Client: How can a nanobody grip a surface where hydrophobic side chains lie among acidic ones? The target is a DUF6894 domain-containing protein from Bradyrhizobium, and numbering is sequential along each chain.

Target sequence: MRRYFFDQREGDEMIPDEQGIDLVSLEAMQHEATLALAHLAKDEVRRCTIDAPARRLAINVRDEGGPVLRATFTFEIRRFQ

Starting nanobody: EVQLVESGGGLVQAGGSLRLSCAASGRTDSIFSVGWFRQAPGKERTFVARISWDEGITYYADSVKGRFTISRDNAKNTVYLQMNSLKPEDTAIYYCAARAVTSSRVLRVYWGQGTQVTVSS

The two are predicted to dock like this:
Amino acid sequence: MRRYFFDQREGDEMIPDEQGIDLVSLEAMQHEATLALAHLAKDEVRRCTIDAPARRLAINVRDEGGPVLRATFTFEIRRFQ
Amino acid sequence: EVQLVESGGGLVQAGGSLRLSCAASGRTDSIFSVGWFRQAPGKERTFVARISWDEGITYYADSVKGRFTISRDNAKNTVYLQMNSLKPEDTAIYYCAARAVTSSRVLRVYWGQGTQVTVSS
């Protein structure tokens, strides 16, 4: 069992996770990161516009020993010429 | 934001059973996982069980596997912890916690106020 922190990155902005949560395994932690990213992405797609720059969202997971993994989502809609 | 209210705690004899409930309200469509934690007197809060909100995938601490079951009511915004074969070492305040995305698009953990479970020998 280990405490993990899920820092959010959106472009140049970073929101550190100061709460953290205990998770039973690396598999549970990876699943939590993907769930968090999916929910952030769901909110993001409501703001999509054609030909806008690609939006990149990331969850950086760390524990007491430092960085563990990163999950990234990139979204864009472009027209063909 | 999300509010959580636990219920179902009480006094029970060793070997008995209790079912805890965690009722969520507010921005419940923003929740992606819910867990139960417990804090015994003089000890730190420890993990008990977790369920993913939409998929129903569960994780358990080794100390409760086979005795406790976390579940979600499909028709309600409520997560349950069925506790069977209770032992005095299960005595603690039980808290539910929800992980959600706020209206400001920030990840947040919301905690309930806790419900006392006391297991007598």

Consultant: It has to cover nonpolar patches on helices and strands while leaving the charges access to water or a polar partner. Every structure and binding effect here comes from computation, not from experiment.

Client: Does the S30P/Y59W variant bind about as well as the start?

Consultant: No, it is predicted to bind worse. Binder P30 gains contact with target H39, while W59 keeps the hydrogen bond to target H31 but leaves V24. The larger ring may fit less well, though either edit could be responsible. Neither is kept.

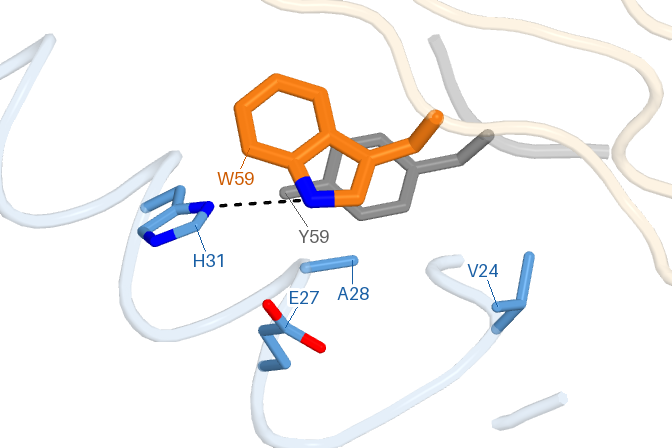
Y59W near target V24, E27, A28 and H31, with the old side chain gray, the new one orange and target residues blue. The close-ups each come from a single predicted structure, whose polar contacts are dashed; the description keeps to bonds found in a majority of the models.

Client: How does I31L/L107I compare?

Consultant: It probably matches the start, which stays in place. Binder L31 adds a backbone hydrogen bond to target H39. In CDR3, I107 keeps target Q8 and A36 and trades L40 for I59, suggesting room for a similarly sized hydrophobic residue.

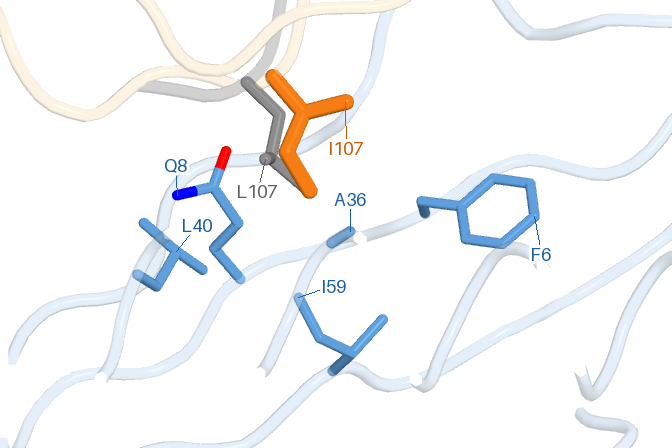
L107I among target F6, Q8, A36, L40 and I59.

Client: What is the verdict on F32R?

Consultant: Very unfavorable; predicted binding falls sharply. Binder F32, in CDR1, lies against target helix residues L35, A36 and H39. The variant has no reliable placement, plausibly because this largely nonpolar patch offers arginine little compensation for burying its charge.

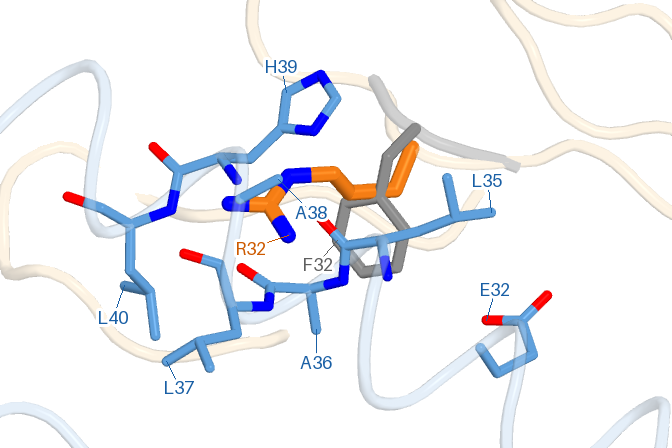
F32R laid onto the earlier pose, near target L35, A36 and H39.

Client: What does S33T do to affinity?

Consultant: It leaves predicted affinity about the same, and is not adopted. Both serine and threonine hydrogen-bond to target E32, and the extra methyl brings no evident benefit.

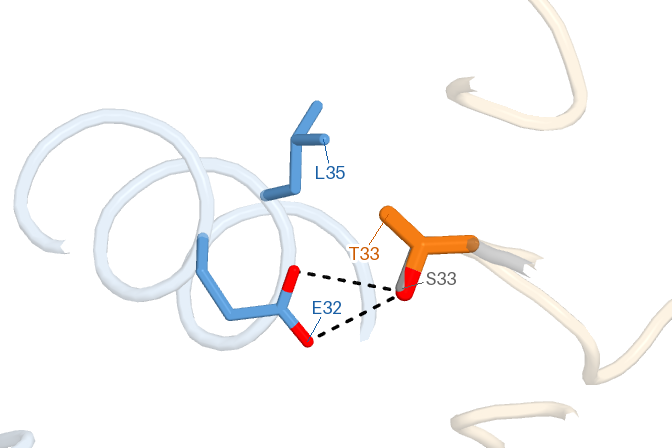
S33T beside target E32 and L35.

Client: True or false: Y59K/R99T binds about as well as the start?

Consultant: False; it is predicted to bind far worse, with no dependable bound structure. Binder Y59 touches target V24 and A28 and hydrogen-bonds to H31, while binder R99 covers target F6 and I21 and forms a salt bridge with E32. Replacing both probably removes too much support.

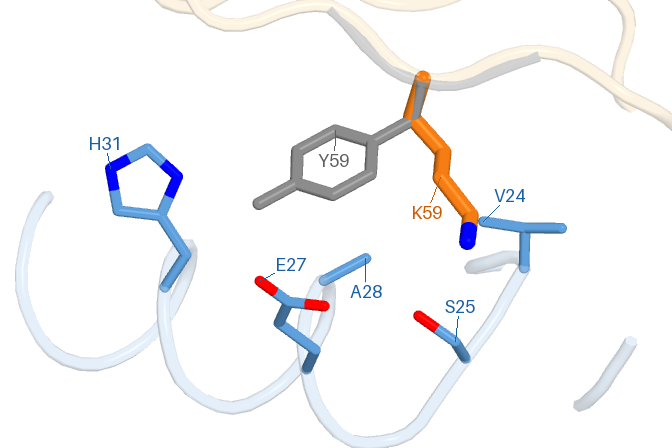
Y59K laid onto the earlier pose, near target V24, A28 and H31.

Client: How would you evaluate D29E?

Consultant: It probably matches the start, so aspartate stays. Binder D29 only grazes target H39 and K42, and glutamate just brushes H39. Lengthening a peripheral acid seems to matter little.

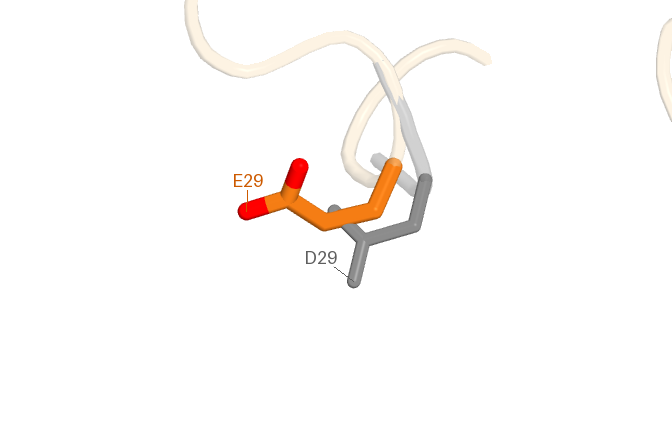
D29E, with no target residue close enough to be drawn.

Client: What verdict does R105G get?

Consultant: Favorable; predicted binding goes up, making this the best design so far. Binder R105 forms salt bridges with target E10 and E44 and a hydrogen bond to the L40 backbone, but sits near the positive target R47. Glycine retains only the backbone hydrogen bond to target Q8. Relief of repulsion or loop strain may outweigh the lost interactions.

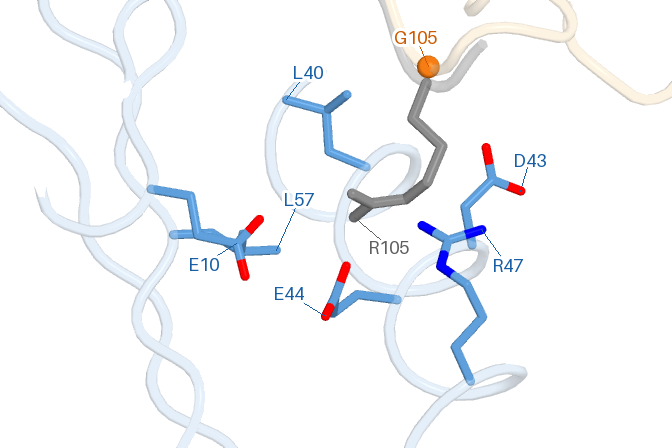
R105G near target E10, L40, E44 and R47.

Client: With G105 in place, what does V106R/R108K do to affinity?

Consultant: It greatly reduces predicted affinity and leaves the binding mode uncertain. Binder V106 rests on target I15, whereas binder R108 only skims target Q19. Those modest contacts do not explain so large a loss.

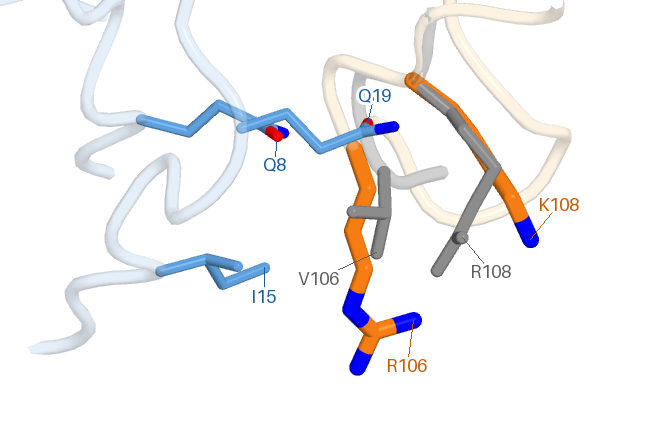
V106R/R108K laid onto the earlier pose, near target Q8, I15 and Q19.

Client: Is V106R/V109H about equal to the best design so far?

Consultant: No, it is predicted to bind far worse. Binder R106 still reaches target I15. Binder H109 preserves valine's backbone hydrogen bond to target Q19 and its contact with I21, but loses the packing against Q19. That small change gives no clear cause.

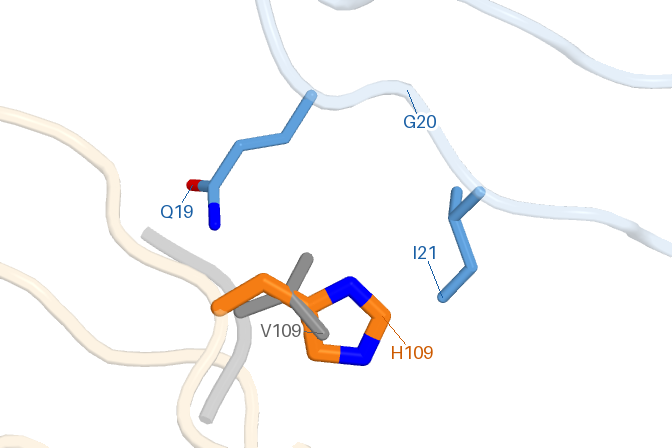
V109H beside target Q19, G20 and I21.

Client: How does S33K/E55M/V109Y fare?

Consultant: It probably underperforms by a wide margin, and no trustworthy complex emerges. The edits remove the binder's hydroxyl bonded to target E32, replace an acid that grazes target L35, and put a large ring by target Q19 and I21. Crowding is possible, but the effects cannot be separated.

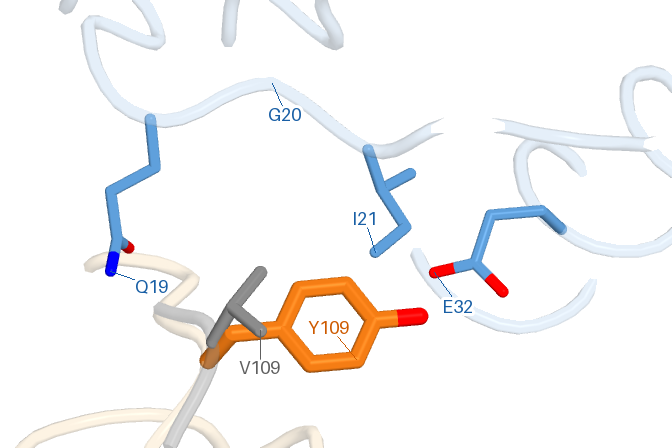
V109Y near target Q19, G20, I21 and E32.

Client: And your verdict on V109H alone?

Consultant: Very unfavorable; modelled binding drops steeply. Histidine gains a hydrogen bond to the target G20 backbone but leaves I21, and binder R99 loses target F6. The polar bond apparently cannot repay the lost hydrophobic contact. In this background, V109H could account for the V106R/V109H result by itself.

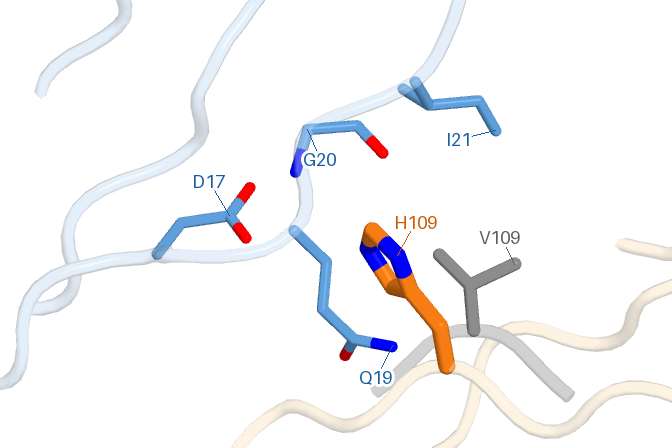
V109H near target D17, Q19, G20 and I21.

Client: What happens to affinity with D54E/S103E/V109T?

Consultant: It is predicted to fall. Neither new glutamate contacts the target steadily. Binder T109 keeps the backbone bond to target Q19 but no longer nestles against Q19 and I21. Swapping a methyl for a hydroxyl may weaken that patch, and extra negative charge may suit an acidic target poorly.

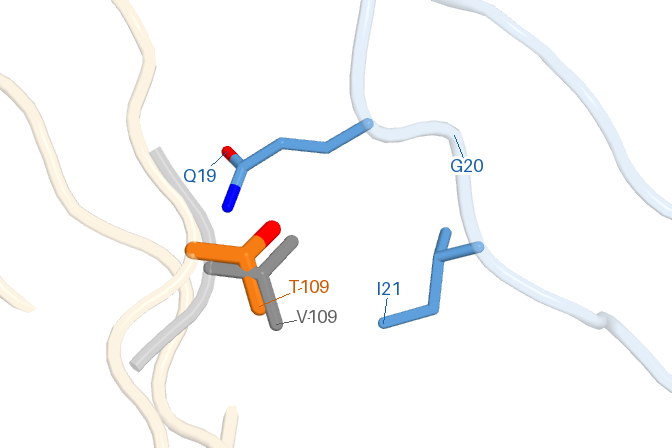
V109T beside target Q19, G20 and I21.

Client: True or false: Y59F/G105A leaves binding about equal?

Consultant: False; predicted binding is far worse, with no settled placement. Binder Y59 lies across target V24, E27, A28 and H31, and binder G105 bonds through its backbone to target Q8. Either the tyrosine hydroxyl or glycine's conformational freedom could matter.

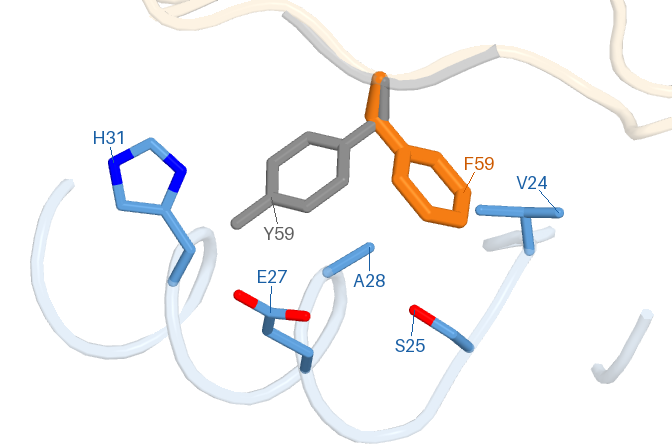
Y59F laid onto the earlier pose, near target V24, E27, A28 and H31.

Client: How does S33M/R99H/V109H compare with the best design so far?

Consultant: It probably outperforms it, and all three edits are carried forward. Binder M33 exchanges a hydrogen bond for packing along target H31, E32 and L35. Binder H99 keeps target F6, replaces the E32 salt bridge with a hydrogen bond, and releases I21. Binder H109 covers target Q19, G20 and I21 and hydrogen-bonds to D17, while binder E55 and Y59 gain bonds to target H31.

Since V109H alone is harmful in the predictions, context seems decisive. Perhaps the shorter residue at binder position 99 makes room around target I21, though no variant isolates that.

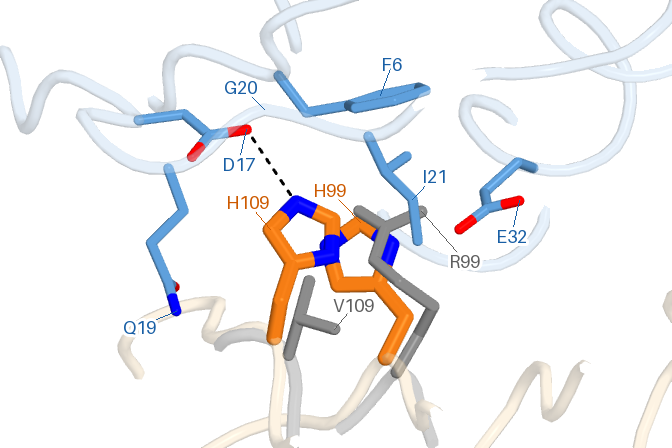
V109H/R99H among target F6, D17, Q19, G20, I21 and E32.

Client: What is your verdict on adding S30I/S52D/L107V?

Consultant: Very unfavorable; expected binding plunges, and the complex is poorly defined. Both binder serines are marginal, S30 by target H39 and S52 by target H31 and L35. Binder L107 sits against target Q8, A36 and L40. Valine may be too short there, or the new aspartate may disturb the helix interface.

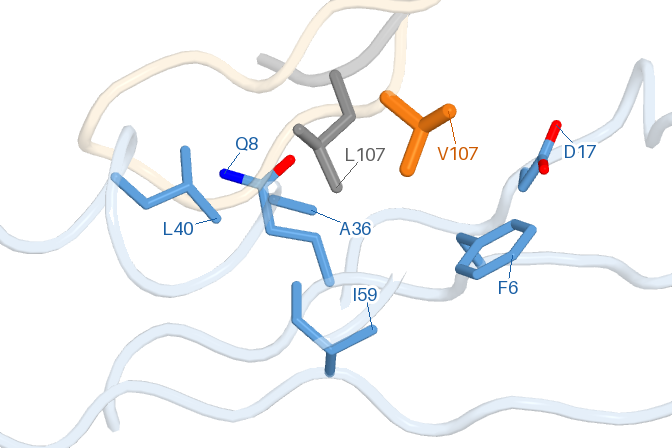
L107V laid onto the earlier pose, near target Q8, A36 and L40.

Client: What does F32I/S52N/G105E do to affinity?

Consultant: It sharply reduces computed affinity. Binder I32 keeps phenylalanine's partners and N52 meets target L35, but binder M33 loses L35 and binder W111 loses target I21. Binder E105 pairs with target R47 while approaching the acidic E10, D43 and E44, so repulsion is a plausible contributor.

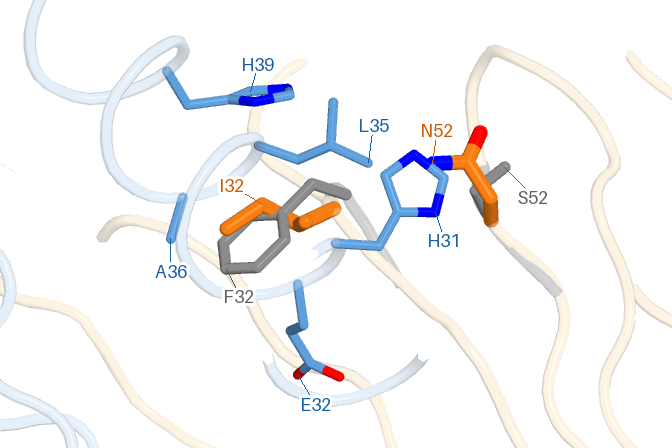
F32I/S52N near target H31, E32, L35, A36 and H39.

Client: Does A97D/V106R bind about as well as the best design so far?

Consultant: It is predicted to bind better, and both edits are kept. Binder residue 97 still only brushes target I21, and R106 lies on target I15 as valine does, presumably using its hydrocarbon stem. Binder F47 gains target L23, while binder H109 loses target D17 and G20. These contacts do not clearly explain the gain, but V106R is evidently acceptable in this setting.

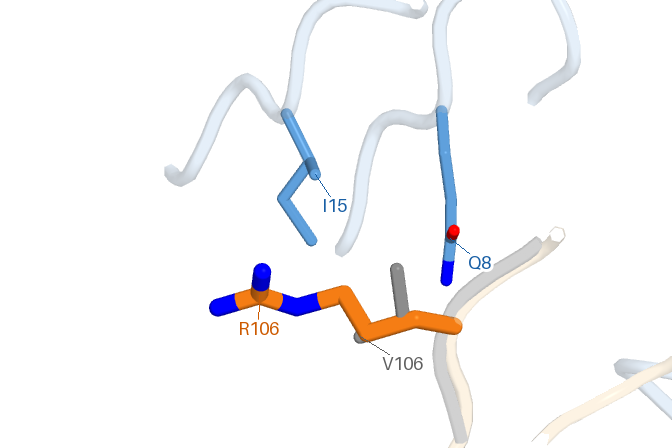
V106R beside target Q8 and I15.

Client: How would you evaluate E55L/Y59F/H99Y?

Consultant: It probably underperforms the best design so far. Binder positions 55 and 59 lose their hydrogen bonds to target H31, and position 99 loses its bond to target E32. Both new rings stay in contact and binder S52 picks up a bond to target H31, but that seems insufficient compensation.

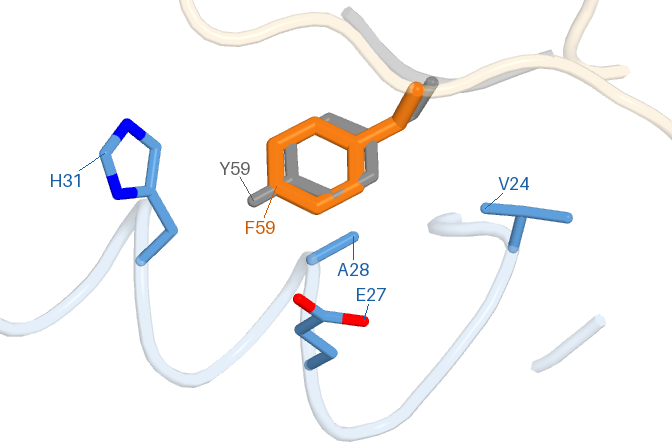
Y59F near target V24, E27, A28 and H31.

Client: What verdict would you give L107E?

Consultant: Very unfavorable; predicted binding falls a long way. The binder loses leucine's contacts with target A36 and L40 and the backbone bond to Q8. Glutamate instead lies against target F6, close to the like-charged D17, and the nanobody shifts. This hydrophobic spot appears to reject an acid.

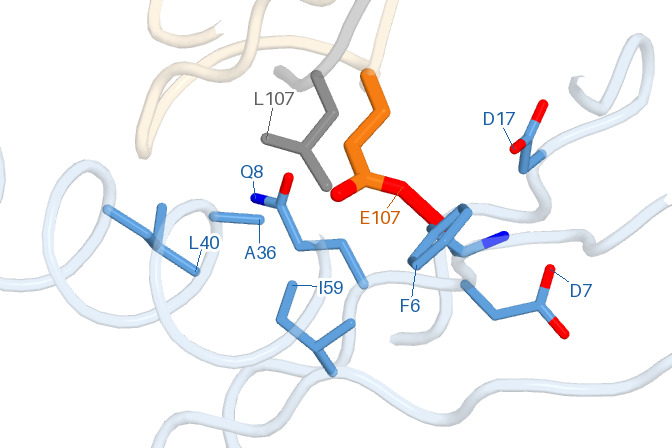
L107E among target F6, Q8, D17, A36 and L40.

Client: Which design is best overall?

Consultant: The one carrying S33M/A97D/R99H/R105G/V106R/V109H. It is predicted to bind far better than the start, with a confidently modelled interface.

Its sequence: EVQLVESGGGLVQAGGSLRLSCAASGRTDSIFMVGWFRQAPGKERTFVARISWDEGITYYADSVKGRFTISRDNAKNTVYLQMNSLKPEDTAIYYCDAHAVTSSGRLRHYWGQGTQVTVSS

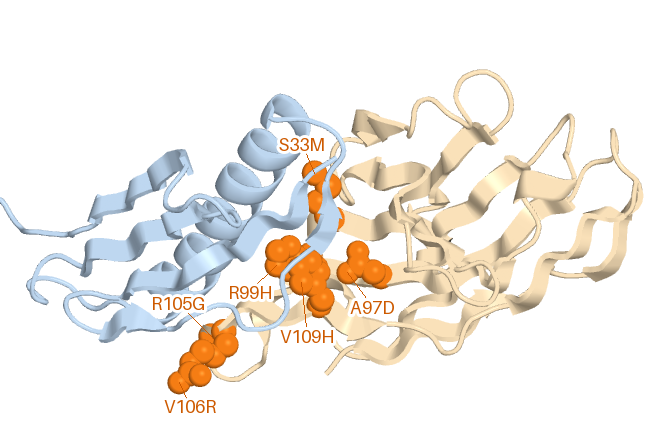
The whole final complex, with the target pale blue, the binder pale orange and side chains that differ from the start as orange spheres.

Client: What does this target want from a binder?

Consultant: The predictions favor hydrophobic cover for the target helix around L35, A36, H39 and L40, supplied by binder F32, M33, V101 and L107. Framework residues F37, F47 and W111 extend that cover over target I21 to V24. Binder positions 105, 107 and 109 secure CDR3 through backbone hydrogen bonds to target Q8 and Q19.

They also favor polar partners for target H31 and E32: binder E55 and Y59 for the histidine, R50 and H99 for the glutamate. Glycine is preferred at binder position 105, beside the target's mixed charges, and H109 is favored only in designs that also carry M33 and H99.

They argue against arginine at binder position 32 and glutamate at 107 and, less certainly, against an acid at 105 or stripping the hydrogen-bonding groups that face target H31 and E32.